The target was a nuclear transport factor 2 family protein from Cyclobacteriaceae, possibly a single domain of it.

Target sequence: MNQTQKQIASDFSLGNFAEVFEYMADNIRWEIIGEQTLEGKEMVKTHCQNIATYFQSVSTDFKIHQTIEENGKVAIIGLGEFIREGKTVSKISACDVYQFDSENKISSISSYCIEVFKTKNP

The site combined a helical stretch (H47 to S57), strand residues including I32, E35, Q36, I92 and C113, and a largely basic patch around R84 and K87. The binder was a nanobody, numbered sequentially along its chain rather than by an antibody scheme.

Starting nanobody: QVQLQESGGGLVQAGGSLRLSCAVSGISVTAAQLYWYRQAPGKQRELVAIIETDGDTYYADSAKGRFTISRDNTKNTVYLQMDNLKPEDTAVYYCNAIRFLAIYWGQGTQVTVSS

A model of the two together, with the target as the first chain:
């Protein structure tokens, strides 16, 4: 099935990782800015599975506010809300920047995450 | 470089108590969600307790009323106080930190509860 770059990027940012696996370059690089860098399709897939396990422990609501596309690059800008037992435990403003290669596969992802929900515990 | 290092495991008789520690470096314990997981031989890793960035705590049914997760922000350390231990609590206990999309694991500490 042939998917647009916008659709592929949106699925990844929304946490629909299974939909994206076939569109990852073998040497994909995922940089979670300031935190971790993941190299290669196997490592990225394993990390996605770990994130998906965490998402089973919370209810998630990610809203895409803006999408920017230009010359094989996609930026997905949105706000994620994470809820555990009826309480918002995290609210994240995120920008995920995707680079696609000539074979319509993701070659890099840069994820910028900023917490925008005040916590009770400094 | 984020690192998590568990300690405090050991052998204890049923009904006894143990306190596990997870020393955290590279991030503040208030900047991440901190978890205790455990894995018994031949079983899947299971959640035990969570402490959120705001200090709220959550427990698996098997831990409620017997285990307490806490943290000491000045020592950058997370604790699991385990009381009224049972043989079924025997497992390797793991500290885990989640910060946004980043995931960090400790090496684990063995807890053995004898009958």

All structures were modeled, and all binding outcomes were predicted from those models rather than measured. Each variant carried one or two binder swaps and was compared with the parent sequence, meaning the best design up to that point.

The I50Q+D54S variant was predicted to bind as well as the parent sequence, which was retained. In CDR2, I50 had rested against target R84 and D54 had formed a salt bridge with target K87. Glutamine made no lasting contact, serine only grazed target T119 and K120, and binder D56 also lost its bridge to K87. The contacts did not explain why these losses were tolerated.

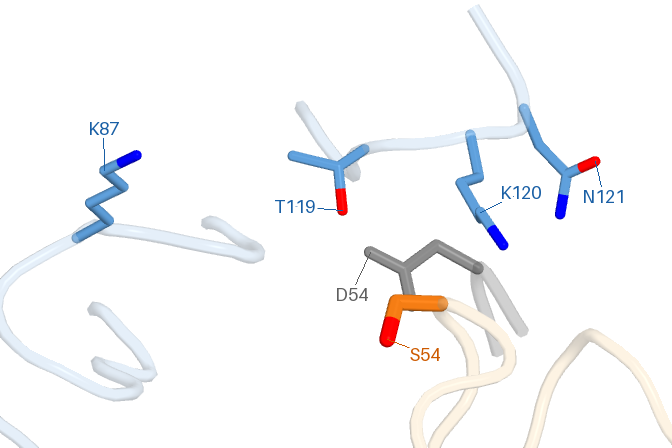
Binder swap D54S near target K87, T119 and K120, with the old side chain in gray, the new one in orange and target residues in blue. Dashes in these pictures mark polar contacts in a single prediction; only those that persist from model to model count as bonds in the text.

With Q33E+E52D, predicted affinity was raised, and the variant became the parent sequence. CDR1 position 33 traded a hydrogen bond with target Y54 for a salt bridge with target R84. The shorter acid at CDR2 position 52 switched from target R84 to K87, and binder T53 gained a hydrogen bond to target K118. Acids plausibly suited this basic patch, but neither swap could be credited alone.

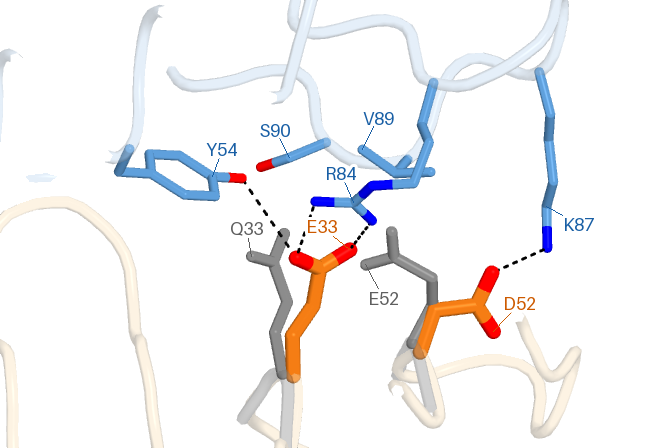
Binder swaps Q33E+E52D with target Y54, R84, K87 and V89.

D52L weakened predicted binding and was discarded. Leucine lay against target V89 but could not keep the salt bridge with target K87, and the bond from binder T53 to target K118 disappeared. The hydrophobic contact apparently did not repay the loss of these polar interactions.

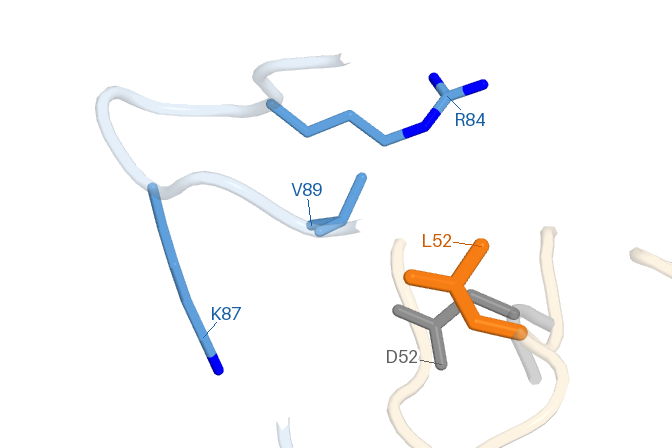
Binder swap D52L with target R84, K87 and V89.

The E33Q+R99K variant was a better predicted binder and replaced the parent sequence. The restored glutamine gave up the salt bridge but hydrogen-bonded to target Y54 and R84 and lay against the Y54 ring. In CDR3, lysine preserved arginine's salt bridge with target E35. Binder D52 meanwhile moved from target K87 to R84 and V89. The gain may have come from this rearrangement, though the two swaps were not separated.

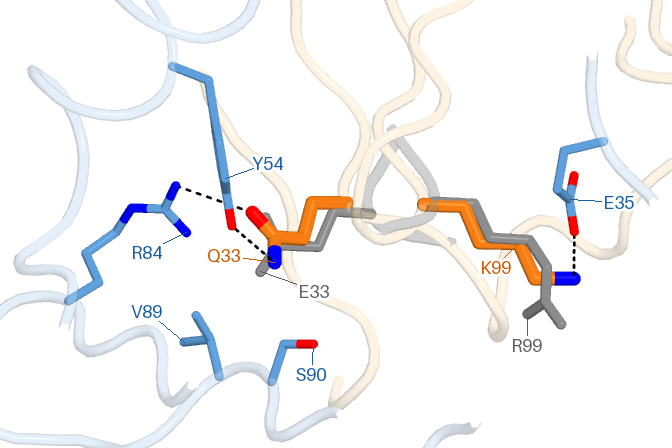
Binder swaps E33Q+R99K with target E35, Y54, R84 and V89.

For I27T, predicted affinity was neither raised nor lowered, and the parent sequence stood. The CDR1 isoleucine had only brushed target E35, and threonine made no persistent contact, consistent with a peripheral position.

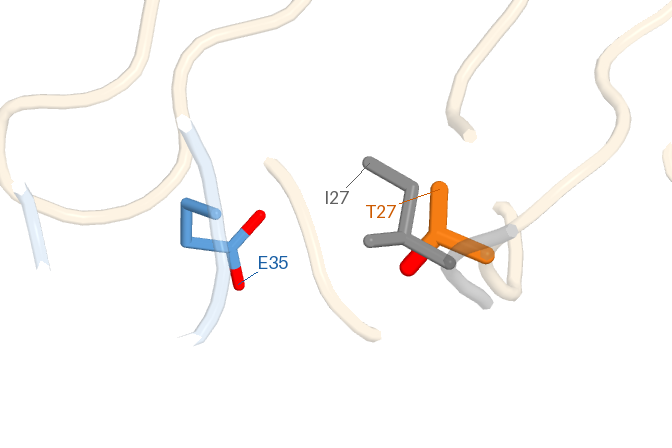
Binder swap I27T near target E35.

D54W greatly weakened predicted binding and was not kept. Tryptophan lay against target K118 in place of the salt bridge to target K87, and binder D52 lost its bridge to target R84. Because serine had been tolerated here in an earlier pair, the bulky ring probably mattered beyond the loss of charge, perhaps by disturbing CDR2.

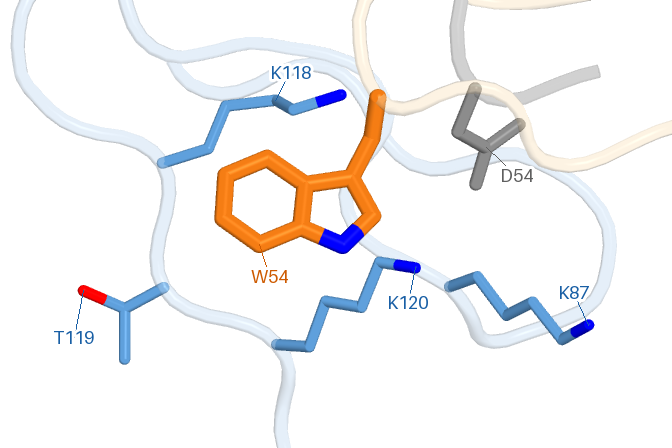
Binder swap D54W with target K87, K118 and T119.

The Y35E+I98F variant was a far worse predicted binder than the parent sequence and was dropped. Binder Y35, in CDR1, had lain against target Y54 and hydrogen-bonded to target S57 and R84, whereas glutamate scarcely reached Y54. Phenylalanine at CDR3 position 98 kept isoleucine's contact with that ring, but binder D52 lost target R84 and V89. Removing the tyrosine was the likelier cause, although it was not isolated.

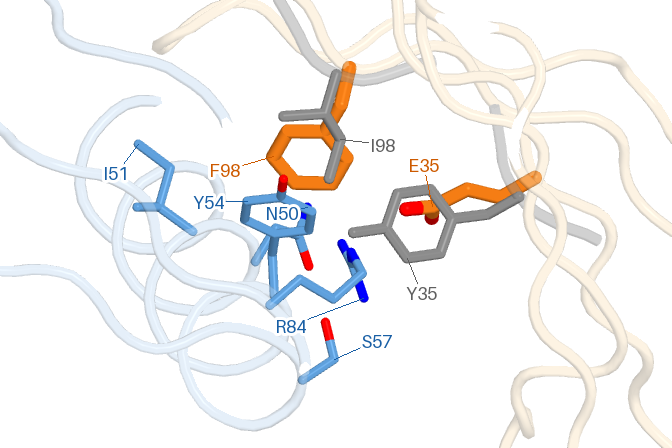
Binder swaps Y35E+I98F with target Y54, S57 and R84.

With D54Y+Y104K, predicted affinity was lowered, leaving the parent sequence in place. The new CDR2 tyrosine touched target K87 and K118 and bonded to the target T119 backbone, but the K87 salt bridge was gone, as was binder D52's bridge to target R84. In CDR3, Y104 had hydrogen-bonded to both the backbone and side chain of target E35. Lysine, despite its complementary charge, contacted only target Q36. Either swap could have been responsible.

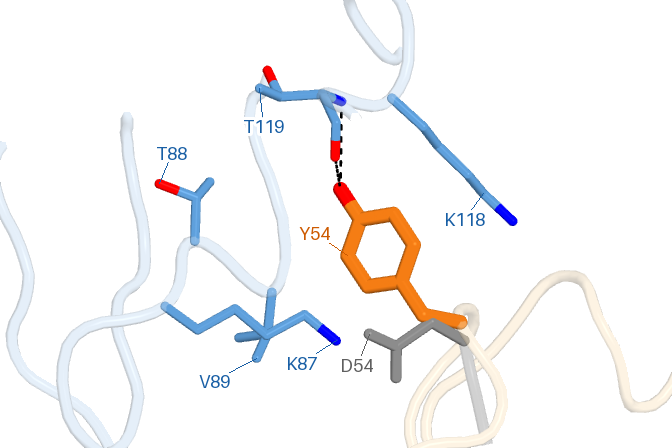
Binder swap D54Y with target K87, K118 and T119.

T30S+I98M weakened predicted binding and was set aside. CDR1 position 30 made only glancing contact, with target P122 before and K118 after. Methionine still met target Y54, as isoleucine had, while binder Q33 lost its hydrogen bond to target R84. A flexible chain may have supported this region less well than a branched one, but the contacts offered little explanation.

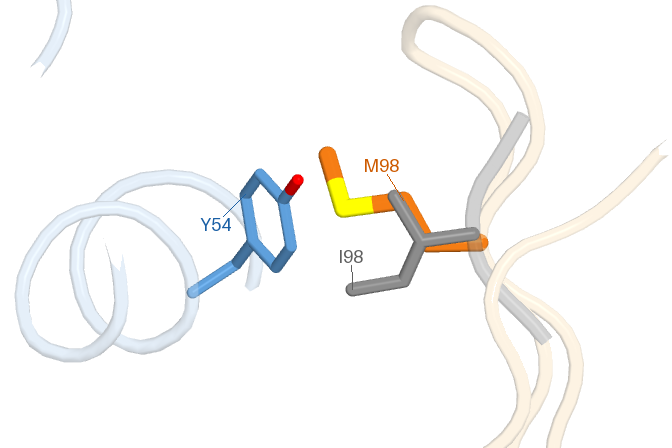
Binder swap I98M beside target Y54.

The A32V variant was a better predicted binder and became the parent sequence. Neither alanine nor valine at this CDR1 position made sustained contact with the target, but binder Y35 gained a close contact with target S57. The benefit was presumably indirect, with the larger side chain perhaps steadying the loop.

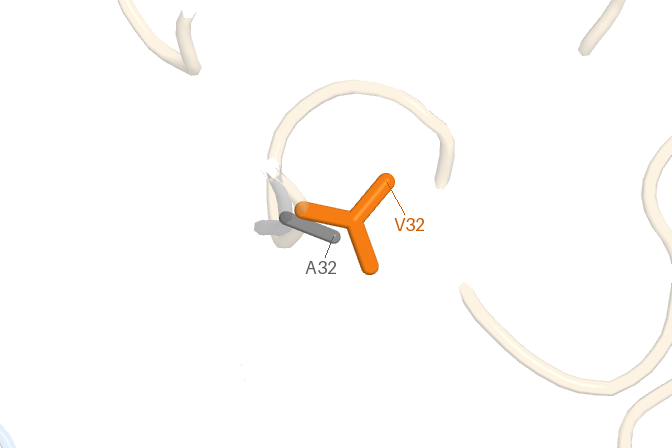
Binder swap A32V, with no target residue close enough to be drawn.

For T53S+F100G, predicted affinity was essentially unchanged, and the parent sequence was retained. CDR2 position 53 lost only a marginal contact with target V89. In CDR3, F100 had covered target I92 and C113, whereas glycine hardly touched I92. The ring thus seemed to contribute less than its contacts implied, unless the serine compensated.

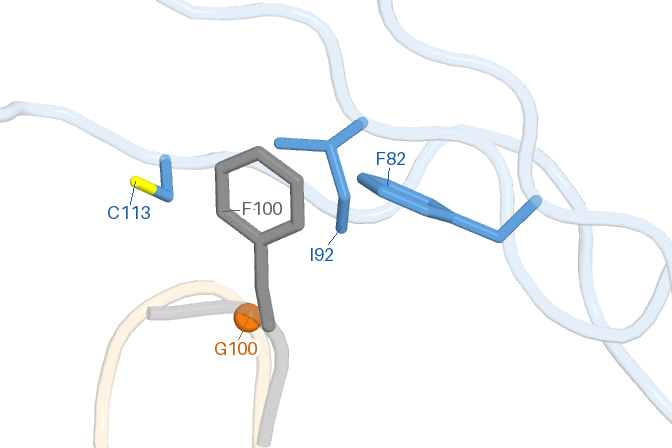
Binder swap F100G with target F82, I92 and C113.

Q33E, this time alone, sharply weakened predicted binding and was rejected. Glutamate kept the hydrogen bond to target Y54 and bridged to target R84, but no longer lay against the ring. Binder D52 shifted from R84 to target K87, and binder Y35 lost target S57. The added acid apparently competed with D52 for R84 and unsettled its neighbors. Its earlier success had come with E52D and in a different background.

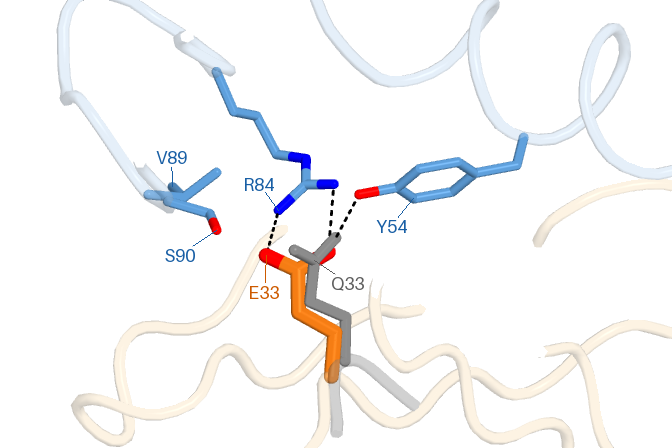
Binder swap Q33E with target Y54, R84 and V89.

The D56Y+F100L variant was a much worse predicted binder and was not carried forward. CDR2 position 56 exchanged its salt bridge with target K87 for contact with target R84, while leucine kept phenylalanine's contacts with target I92 and C113. Binder D54 gained a bridge to R84, but binder Y35 lost its hydrogen bonds to target S57 and R84. As position 100 had tolerated glycine, crowding of R84 by the new tyrosine was a plausible but unconfirmed cause.

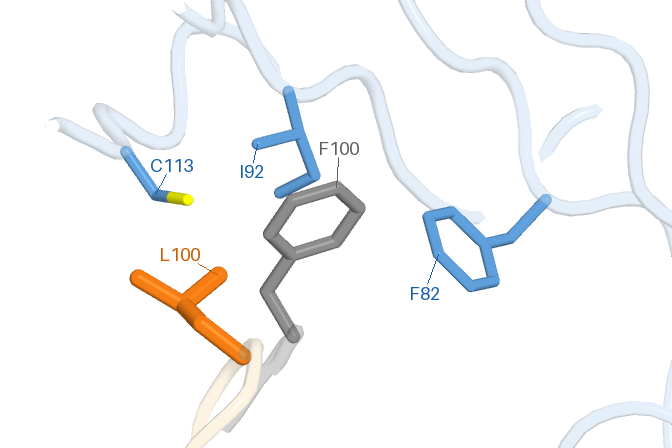
Binder swap F100L with target F82, I92 and C113.

With Y35E+Y58F, predicted affinity was greatly lowered, and the parent sequence stood. Phenylalanine at CDR2 position 58 preserved tyrosine's contacts with target R84 and E85. The new glutamate only skimmed target Y54 and R84, losing the ring contacts and hydrogen bonds of binder Y35, and binder Q33 lost its bond to target Y54. This again pointed to a need for tyrosine at position 35, though only from a paired swap.

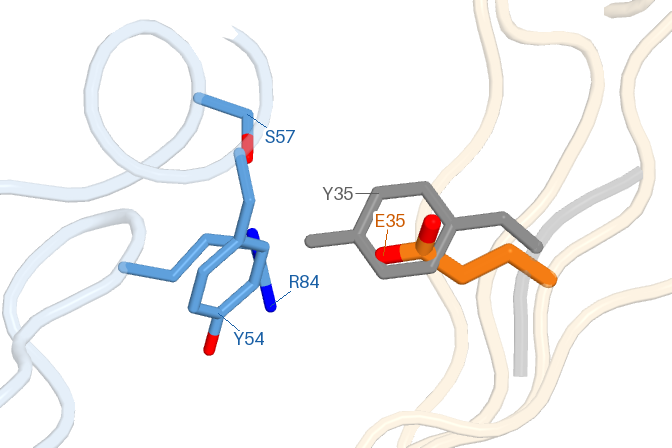
Binder swap Y35E with target Y54, S57 and R84.

D54L+F100M weakened predicted binding considerably and was discarded. Leucine gave up the salt bridge with target K87 for a faint contact with target V89. Methionine retained target I92 and C113 and added I114, while binder Y35 lost target S57. The result fitted the poor showing of large side chains at binder position 54, although methionine may have shared the cost.

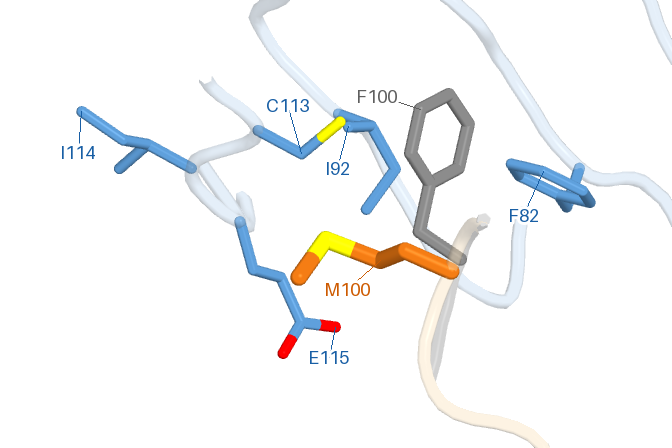
Binder swap F100M with target I92, C113 and I114.

The I98K variant was a far worse predicted binder than the parent sequence and was dropped. Lysine still lay against target Y54, but binder Y35 lost both its hydrogen bond and its close contact with target S57. A long, charged chain probably fitted poorly where compact, nonpolar isoleucine had met the ring.

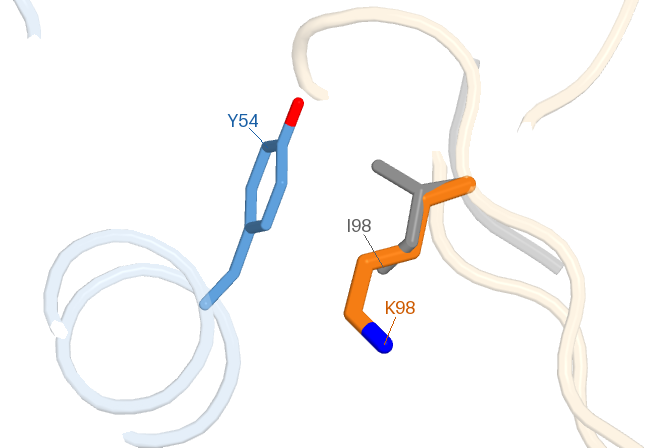
Binder swap I98K beside target Y54.

For I98K+A102G, predicted affinity was again greatly lowered, and the parent sequence was kept. Lysine remained against target Y54, while binder Y35 lost both that residue and target S57. CDR3 A102 had nestled against target E35 and Q36, which glycine only brushed. New contacts from binder T53, F100 and L101 did not rescue the variant. Since I98K alone had caused a large drop, glycine's effect was unresolved.

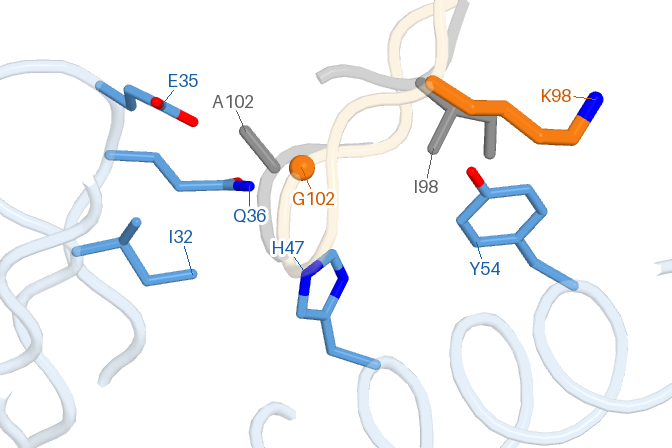
Binder swaps I98K+A102G with target E35, Q36, H47 and Y54.

Q33E+I103M weakened predicted binding and was not adopted. Glutamate again bridged to target R84, and binder D52 again moved to target K87. Methionine in CDR3 kept isoleucine's backbone hydrogen bond to target Q36 and its contacts with target H47, N50 and I51, and also reached target Y54. The drop was smaller than with Q33E alone, so methionine may have offset part of the cost.

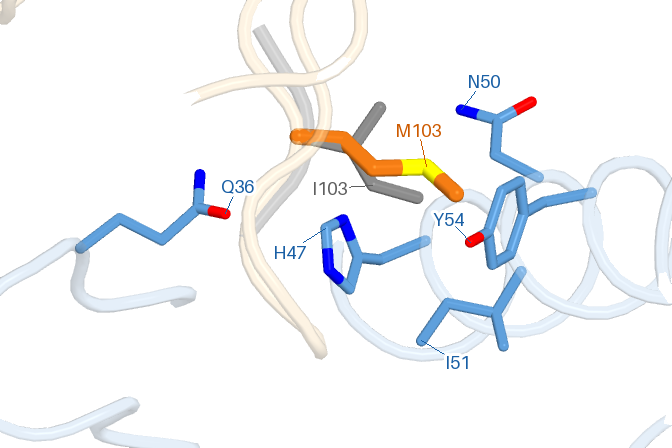
Binder swap I103M with target Q36, H47, N50, I51 and Y54.

The best design overall was the A32V variant, which differed from the start by A32V+E52D+R99K, position 33 having returned to glutamine. Its interface was modeled with confidence, and it was predicted to bind far better than the starting nanobody.

Final nanobody: QVQLQESGGGLVQAGGSLRLSCAVSGISVTAVQLYWYRQAPGKQRELVAIIDTDGDTYYADSAKGRFTISRDNTKNTVYLQMDNLKPEDTAVYYCNAIKFLAIYWGQGTQVTVSS

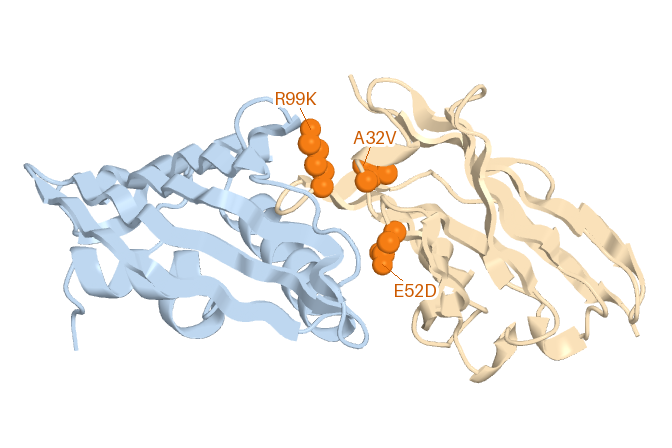
The final complex, with the target in pale blue, the binder in pale orange and side chains that differ from the start as orange spheres.

Overall, the predictions favored surrounding target Y54 with a neutral glutamine at binder position 33, a tyrosine at 35 that also bonded to target S57 and R84, and an isoleucine at 98. Valine at 32 seemed to help indirectly. Against the basic patch they favored short CDR2 acids, with binder D52 paired to target R84 and binder D54 and D56 to target K87. In CDR3, the best design placed K99 and Y104 against target E35, while binder L101 and I103 supplied hydrophobic contacts and backbone hydrogen bonds to target H47 and Q36, although these roles were not tested singly. Binder positions 27, 53 and 100 appeared more forgiving. The predictions disfavored an acid at 33 in the final background, lysine at 98, leucine at 52 and bulk at 54, and, on paired evidence only, glutamate at 35 and tyrosine at 56.